Mutational analysis of a minibinder against a pyridoxamine 5'-phosphate oxidase N-terminal domain-containing protein

The target was a pyridoxamine 5'-phosphate oxidase N-terminal domain-containing protein from Candidatus Woesebacteria.

Target sequence: MGDLNKLAKEVIKKNQYLALSTVRADGKPWTCILAYIFDDNYNFYYVSLPTSEHSKHIEKSKNVSFAIYDSTQGFGLGAGLQVEAEAEKLNEEKIPEISKMYFERKYPYGNISNDFTVGLKKMIESGVYFFYKLTPIHIWINDPNVDTDRRVEVFAK

Starting binder sequence: NEELLARVRFYAAEAEAEMRRGFPDGSPQQAVFIEYVRDVVKKAETATADQRRTFIGDLREFIRMMQ

Predicted structure:
Amino acid sequence: MGDLNKLAKEVIKKNQYLALSTVRADGKPWTCILAYIFDDNYNFYYVSLPTSEHSKHIEKSKNVSFAIYDSTQGFGLGAGLQVEAEAEKLNEEKIPEISKMYFERKYPYGNISNDFTVGLKKMIESGVYFFYKLTPIHIWINDPNVDTDRRVEVFAK
Amino acid sequence: NEELLARVRFYAAEAEAEMRRGFPDGSPQQAVFIEYVRDVVKKAETATADQRRTFIGDLREFIRMMQ
């Protein structure tokens, strides 16, 4: 039996995008695809415009879920994360810390360009784009090697 | 090549249109974004094909962040 926390860390490190599910005002679901970063405690962060659909949903209901999965894996071979989380827009006090993580992350399919970095930093500092935090409540992994055929919680506190 | 430059211009225009939906005309936020996008287009006019592909990706990512 493998170390499922280690497998989850590998899934997080080798992917660039998550699928975020938010709740509309009428209770209907919404899904969007966002590039992410993460910290040593496996909180997740992304950048968005506050007028985007998912940003508007989060202002009314912070309860969200998201998935991280590499859909290029063959049948039965891929591991994926299902995450129950709370979302929040971060204030300017967090910009230096989160910006460092965002622009220094080694992305699996190519690093952020210099021009993108300069532009996005300027826009965050000017209040155009904002960092958002996804704080996990529960993280589960589908372990392709378990005999029980069920998802397993990882990083349990 | 010229097709890649045309794509940079297309996505720059799309990004600018999305920004105008999010902020009023004349706002400082809109001005910062529009300045960036126009600088990208200007750089792309003399850029290599690979640089143009990078600009296309960059602009598409900004559009994704707005929606």

All structures and binding outcomes described here were computed predictions rather than measurements.

1. Mutating binder glycine 22 to histidine, in the first helix, was predicted to be highly advantageous. Glycine had only grazed target Thr51, whereas histidine packed against the target's loop residues Leu49 and Thr51 and hydrogen bonded to the latter. A polar ring probably suited this mix of hydrocarbon and hydroxyl groups. This design became the baseline, the best so far, on which the next trial was built.

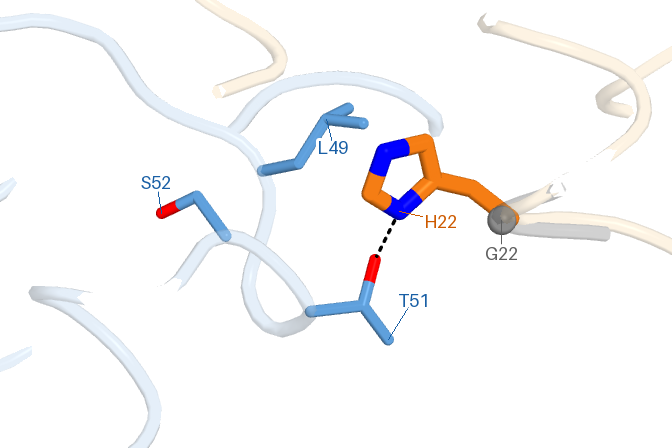
Glycine 22 to histidine beside target Leu49, Thr51 and Ser52, with the old side chain in gray, the new one in orange and target residues in blue. Throughout, dashed lines are the polar contacts of just the one model drawn; the text goes by what most predictions agree on, which may be fewer bonds.

2. Glutamine 30 to alanine, in the second helix, and aspartate 58 to threonine, in the third, were together expected to enhance affinity. Neither residue at position 30 made steady contact with the target. Thr58 gave up aspartate's hydrogen bond to target Ser113 but still packed on target Phe116. Removing a negative charge near the target's Asp115 may have helped, although neither mutation was tested alone. Both joined the baseline.

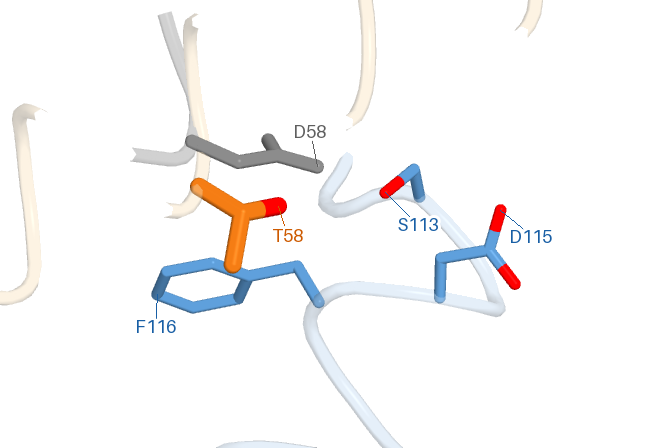
Aspartate 58 to threonine, with target Ser113, Asp115 and Phe116.

3. With histidine 22 to leucine and phenylalanine 55 to serine, predicted affinity was much lower. Leucine could not hydrogen bond to target Thr51 and barely reached the loop, while Ser55, in the third helix, lost most of phenylalanine's contact with target Asp115. Binder Met65 also lost its backbone hydrogen bond to target Leu49. Either mutation could have contributed, and neither was kept.

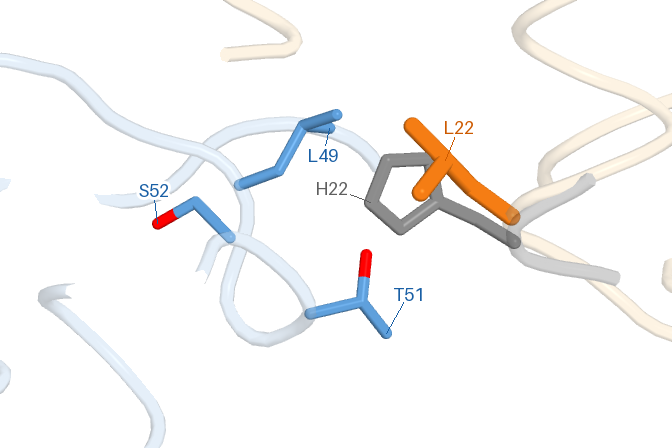
Histidine 22 to leucine, with target Leu49, Thr51 and Ser52.

4. Phenylalanine 62 to tyrosine, in the third helix, was predicted to be severely damaging. Phenylalanine had nestled among target Phe116, Gly119, Leu120, Met123 and Tyr129. Tyrosine hydrogen bonded to the backbone of Phe116 and Leu120 but no longer packed on Gly119 or Met123. This largely nonpolar pocket apparently accommodated a hydroxyl poorly despite the new bonds, and Phe62 stayed.

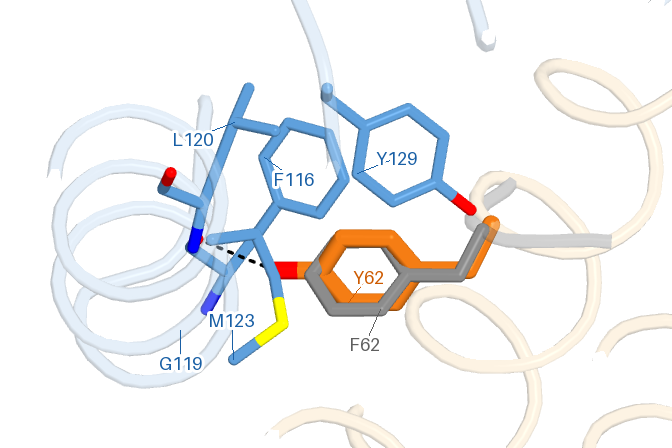
Phenylalanine 62 to tyrosine, among target Phe116, Gly119, Leu120, Met123 and Tyr129.

5. The pairing of histidine 22 to threonine with threonine 54 to lysine was expected to reduce affinity sharply. Thr22 still touched target Thr51 but lost the hydrogen bond and the packing on target Leu49, perhaps because it was too short. Position 54, in the third helix, made only glancing contact before and after. The contacts pointed to position 22 without excluding an effect of the lysine, and both mutations were dropped.

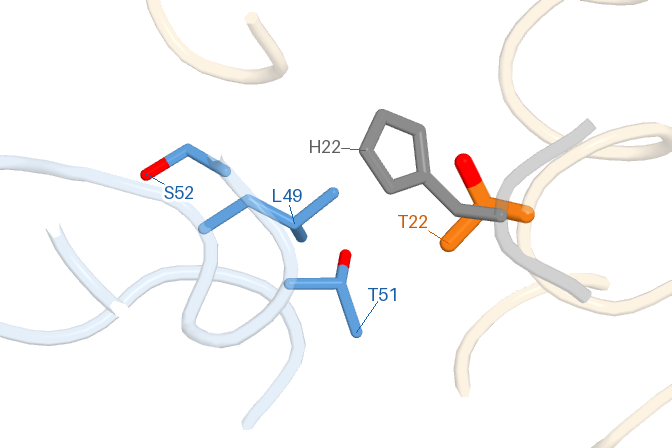
Histidine 22 to threonine, with target Leu49, Thr51 and Ser52.

6. Methionine 65 to arginine and methionine 66 to leucine, at the end of the third helix, gave far lower predicted affinity. Met65 had packed against target Val47, Leu120 and Tyr129, and Met66 against target Leu49 and Tyr129. The mutant could not be placed on the target with confidence, so its contacts were unknown. A charge in so hydrophobic a site was a plausible cause, though not an isolated one. Both methionines were retained.

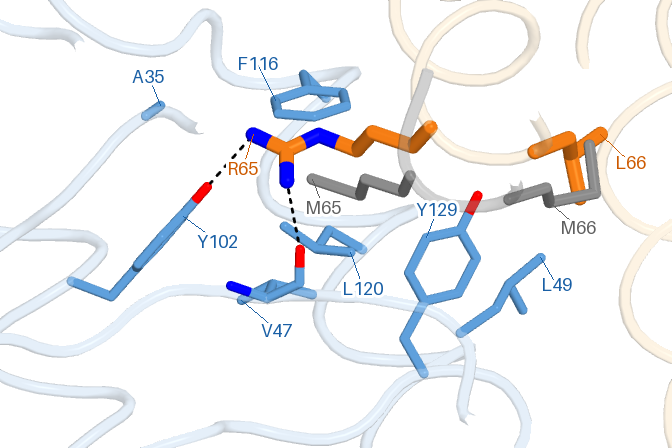
Methionine 65 to arginine and methionine 66 to leucine, with target residues including Val47, Leu49, Leu120 and Tyr129.

7. Combining methionine 19 to leucine with phenylalanine 62 to isoleucine was predicted to be very damaging. In the first helix, Leu19 lost methionine's already faint contact with target Leu49 and Val128. Ile62 still met target Phe116 and Tyr129 but no longer packed on Gly119, Leu120 or Met123. An underfilled pocket seemed the likelier explanation, and the baseline stood.

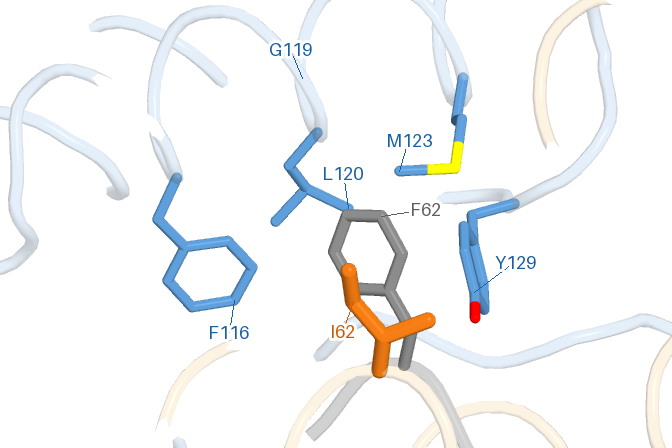
Phenylalanine 62 to isoleucine, among target Phe116, Gly119, Leu120, Met123 and Tyr129.

8. Predicted affinity was also much lower after tyrosine 36 to isoleucine and glutamate 61 to valine. Tyr36, in the second helix, had lain over target Gly119 and Met123, whereas isoleucine touched Lys122 and Met123. Position 61, in the third helix, packed on target Phe116 either way. A flat ring may have better covered the helix surface left open by glycine, but the two effects could not be separated. The pair was discarded.

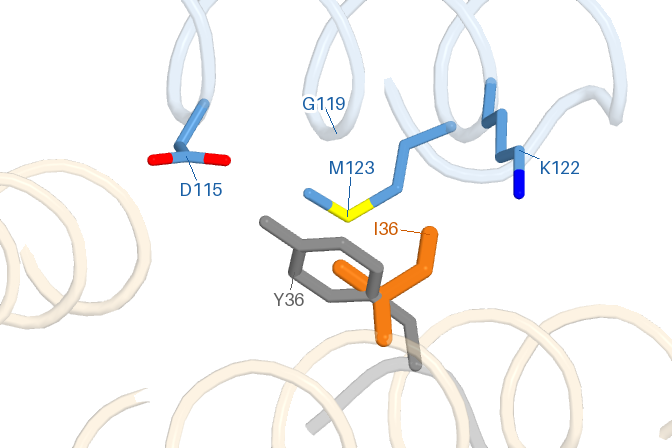
Tyrosine 36 to isoleucine, with target Asp115, Gly119, Lys122 and Met123.

9. Glutamine 29 to glutamate, in the second helix, was predicted to be tolerated, with essentially no change in affinity. Both residues packed on target Val128, suggesting that their shared length and shape mattered more than charge. The baseline kept Gln29.

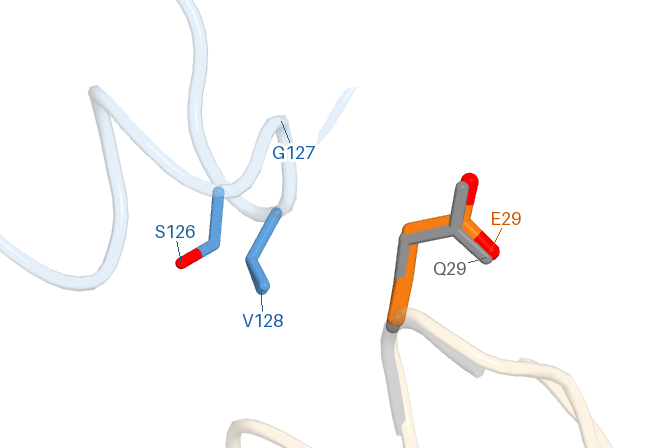
Glutamine 29 to glutamate, with target Ser126, Gly127 and Val128.

10. Phenylalanine 55 to methionine with arginine 64 to glutamine left predicted affinity about the same. Met55 only brushed target Asp115, where phenylalanine had packed. In the third helix, Gln64 replaced arginine's slight contact with target Tyr17 by a hydrogen bond to the backbone of target Ile33, and binder Glu61 gained one to Tyr17. These changes were either minor or offsetting, and neither mutation was adopted.

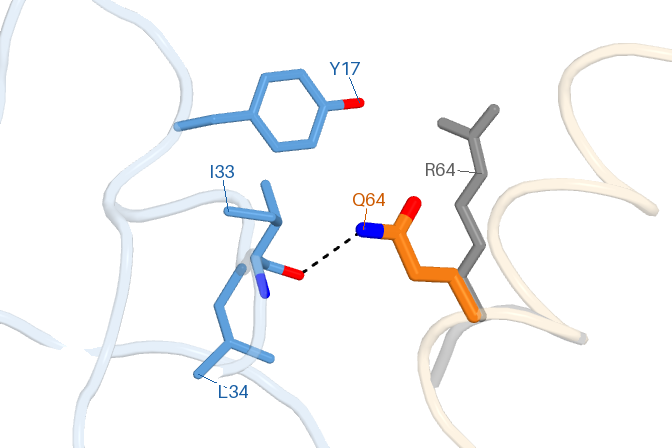
Arginine 64 to glutamine, with target Tyr17, Ile33 and Leu34.

11. Glutamine 29 to asparagine was expected to reduce affinity. The shorter amide still packed on target Val128 and added a hydrogen bond to the backbone of target Gly127, but binder Phe33 lost contact with Val128. Since glutamate had been tolerated, shortening the side chain may have shifted the helix unfavorably against this loop. Gln29 remained.

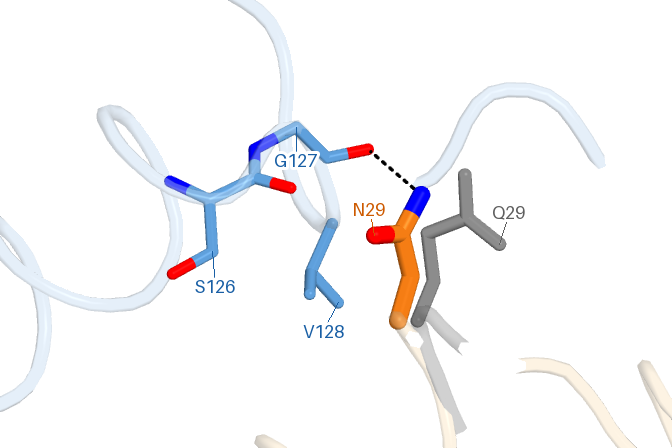
Glutamine 29 to asparagine, with target Ser126, Gly127 and Val128.

12. On its own, phenylalanine 62 to valine gave much lower predicted affinity. Like isoleucine, valine retained target Phe116 and Tyr129 while losing Gly119, Leu120 and Met123. Taken with the tyrosine result, this suggested that the pocket needed a side chain both large and nonpolar. Phe62 was again retained.

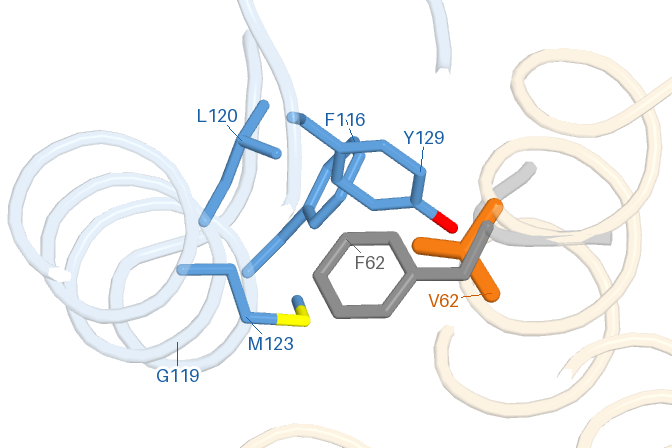
Phenylalanine 62 to valine, among target Phe116, Gly119, Leu120, Met123 and Tyr129.

13. Glutamine 29 to valine together with methionine 66 to leucine was predicted to be strongly damaging. Val29 still packed on target Val128, and Leu66 on target Leu49 and Tyr129, so the contacts did not explain the loss. Both designs containing Leu66 had now fared badly, but each carried a second mutation. The baseline was unchanged.

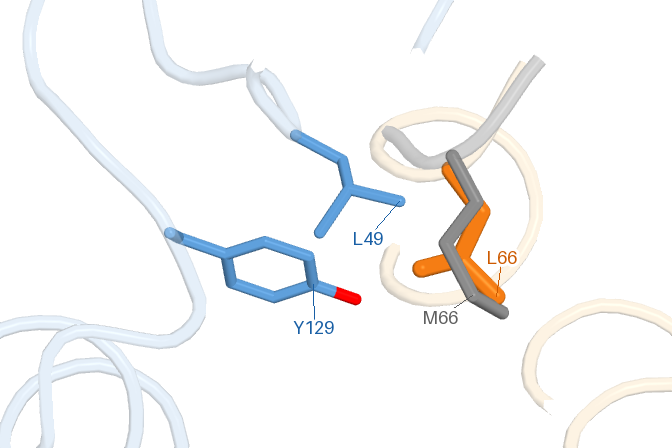
Methionine 66 to leucine, with target Leu49 and Tyr129.

14. For histidine 22 to glutamine with methionine 66 to asparagine, predicted affinity was lower. Gln22 reproduced histidine's packing and its hydrogen bond to target Thr51. Asn66 kept contact with target Leu49 but exchanged packing on target Tyr129 for a hydrogen bond. Nearby, backbone hydrogen bonds from binder Phe62 to Tyr129 and binder Met65 to Leu49 disappeared. The end of the third helix may have seated less well, though neither mutation could be blamed alone. Neither was kept.

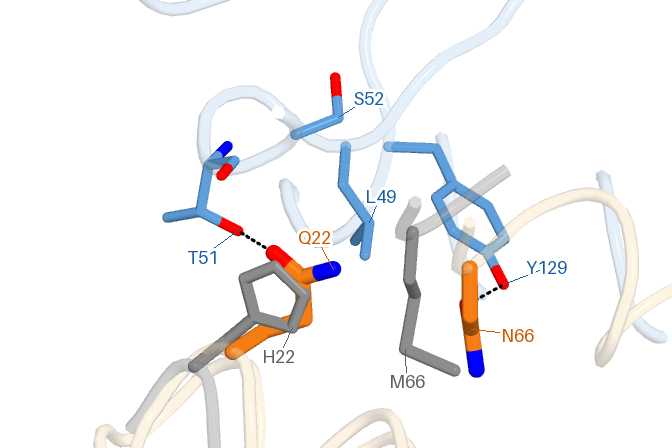
Histidine 22 to glutamine and methionine 66 to asparagine, with target Leu49, Thr51, Ser52 and Tyr129.

15. Threonine 54 to alanine and phenylalanine 55 to glutamine were jointly predicted to be advantageous. Ala54, like threonine, only skimmed target Ser113 and Asp115, and Gln55 touched Asp115 less than phenylalanine had. The gains appeared elsewhere: binder Thr58 hydrogen bonded to Asp115, while binder Met19 and Val32 packed on target Leu49 and Val128, respectively. Less bulk at this polar edge may have let the binder settle more favorably. Both mutations entered the baseline.

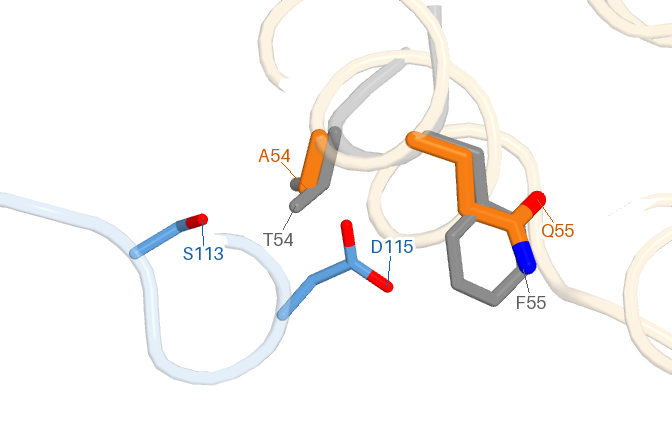
Threonine 54 to alanine and phenylalanine 55 to glutamine, with target Ser113 and Asp115.

16. Histidine 22 to leucine, this time alone, was expected to reduce affinity. Histidine had hydrogen bonded to both the side chain and the backbone of target Thr51, whereas leucine scarcely touched that residue or Leu49. As in trial 3, binder Met65 lost its backbone bond to Leu49 and binder Met66 its packing on target Tyr129. His22, which was retained, thus appeared to help hold the neighboring contacts in place.

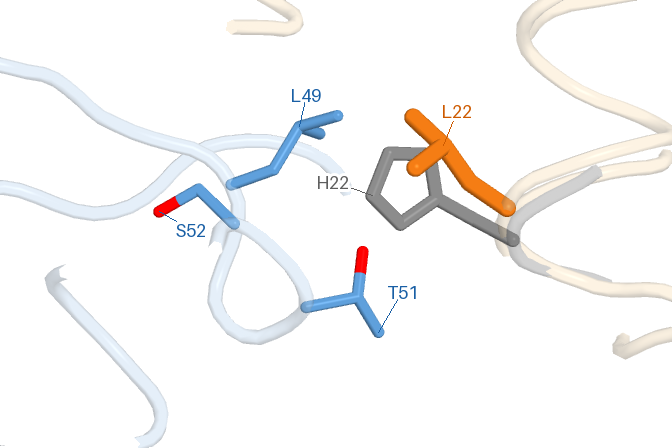
Histidine 22 to leucine, beside target Leu49, Thr51 and Ser52.

17. Phenylalanine 33 to isoleucine, in the second helix, was predicted to be highly damaging. Isoleucine kept the packing on target Met123 and Val128 but did not reach Tyr129, and binder Thr58 lost its hydrogen bonds to target Asp115 and the Phe116 backbone. The aromatic ring was probably needed to span this hydrophobic patch, and the mutation was rejected.

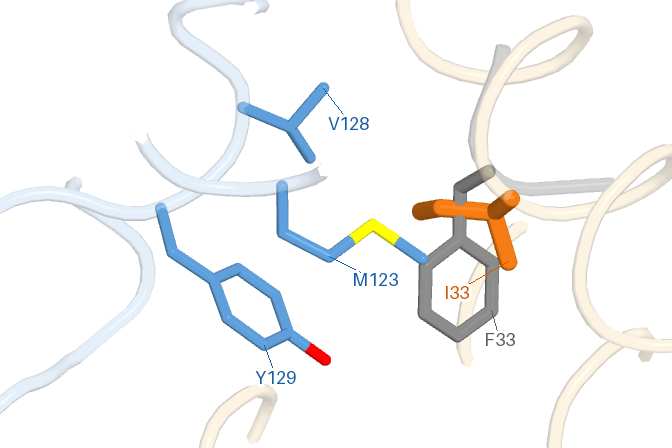
Phenylalanine 33 to isoleucine, with target Met123, Val128 and Tyr129.

The best design overall came from trial 15 and carried His22, Ala30, Ala54, Gln55 and Thr58. Its interface was modelled with confidence, and its predicted affinity was much higher than that of the starting binder.

Final binder sequence: NEELLARVRFYAAEAEAEMRRHFPDGSPQAAVFIEYVRDVVKKAETATADQRRAQIGTLREFIRMMQ

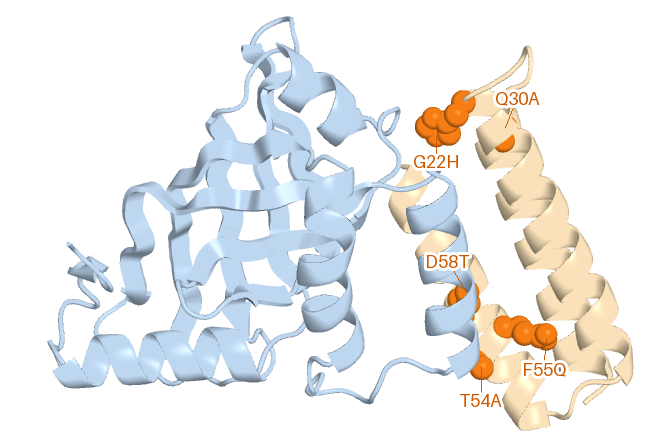
The final complex, with the target in pale blue, the binder in pale orange and side chains that differ from the start as orange spheres.

The predictions favored a hydrophobic center flanked by polar contacts. Binder Phe62 filled the pocket between the target's Phe116–Met123 helix and Tyr129, and binder Phe33 bridged target Met123, Val128 and Tyr129. Tyr36, Met65 and Met66 of the binder extended this packing and appeared worth keeping, although they were only mutated in pairs. On one flank, the target's Leu49–Thr51 loop favored histidine at binder position 22, able both to pack and to hydrogen bond. On the other, target Asp115 was best matched by Ala54, Gln55 and an uncharged, hydrogen-bonding Thr58 in combination. Binder position 29 accepted glutamine or glutamate against target Val128.

The predictions disfavored smaller branched residues at binder positions 33 and 62, a hydroxyl on the ring at 62, leucine at 22 and asparagine at 29, and less certainly a charge at 65. A new hydrogen bond was not by itself a sign of higher predicted affinity, particularly when it came at the expense of hydrophobic packing.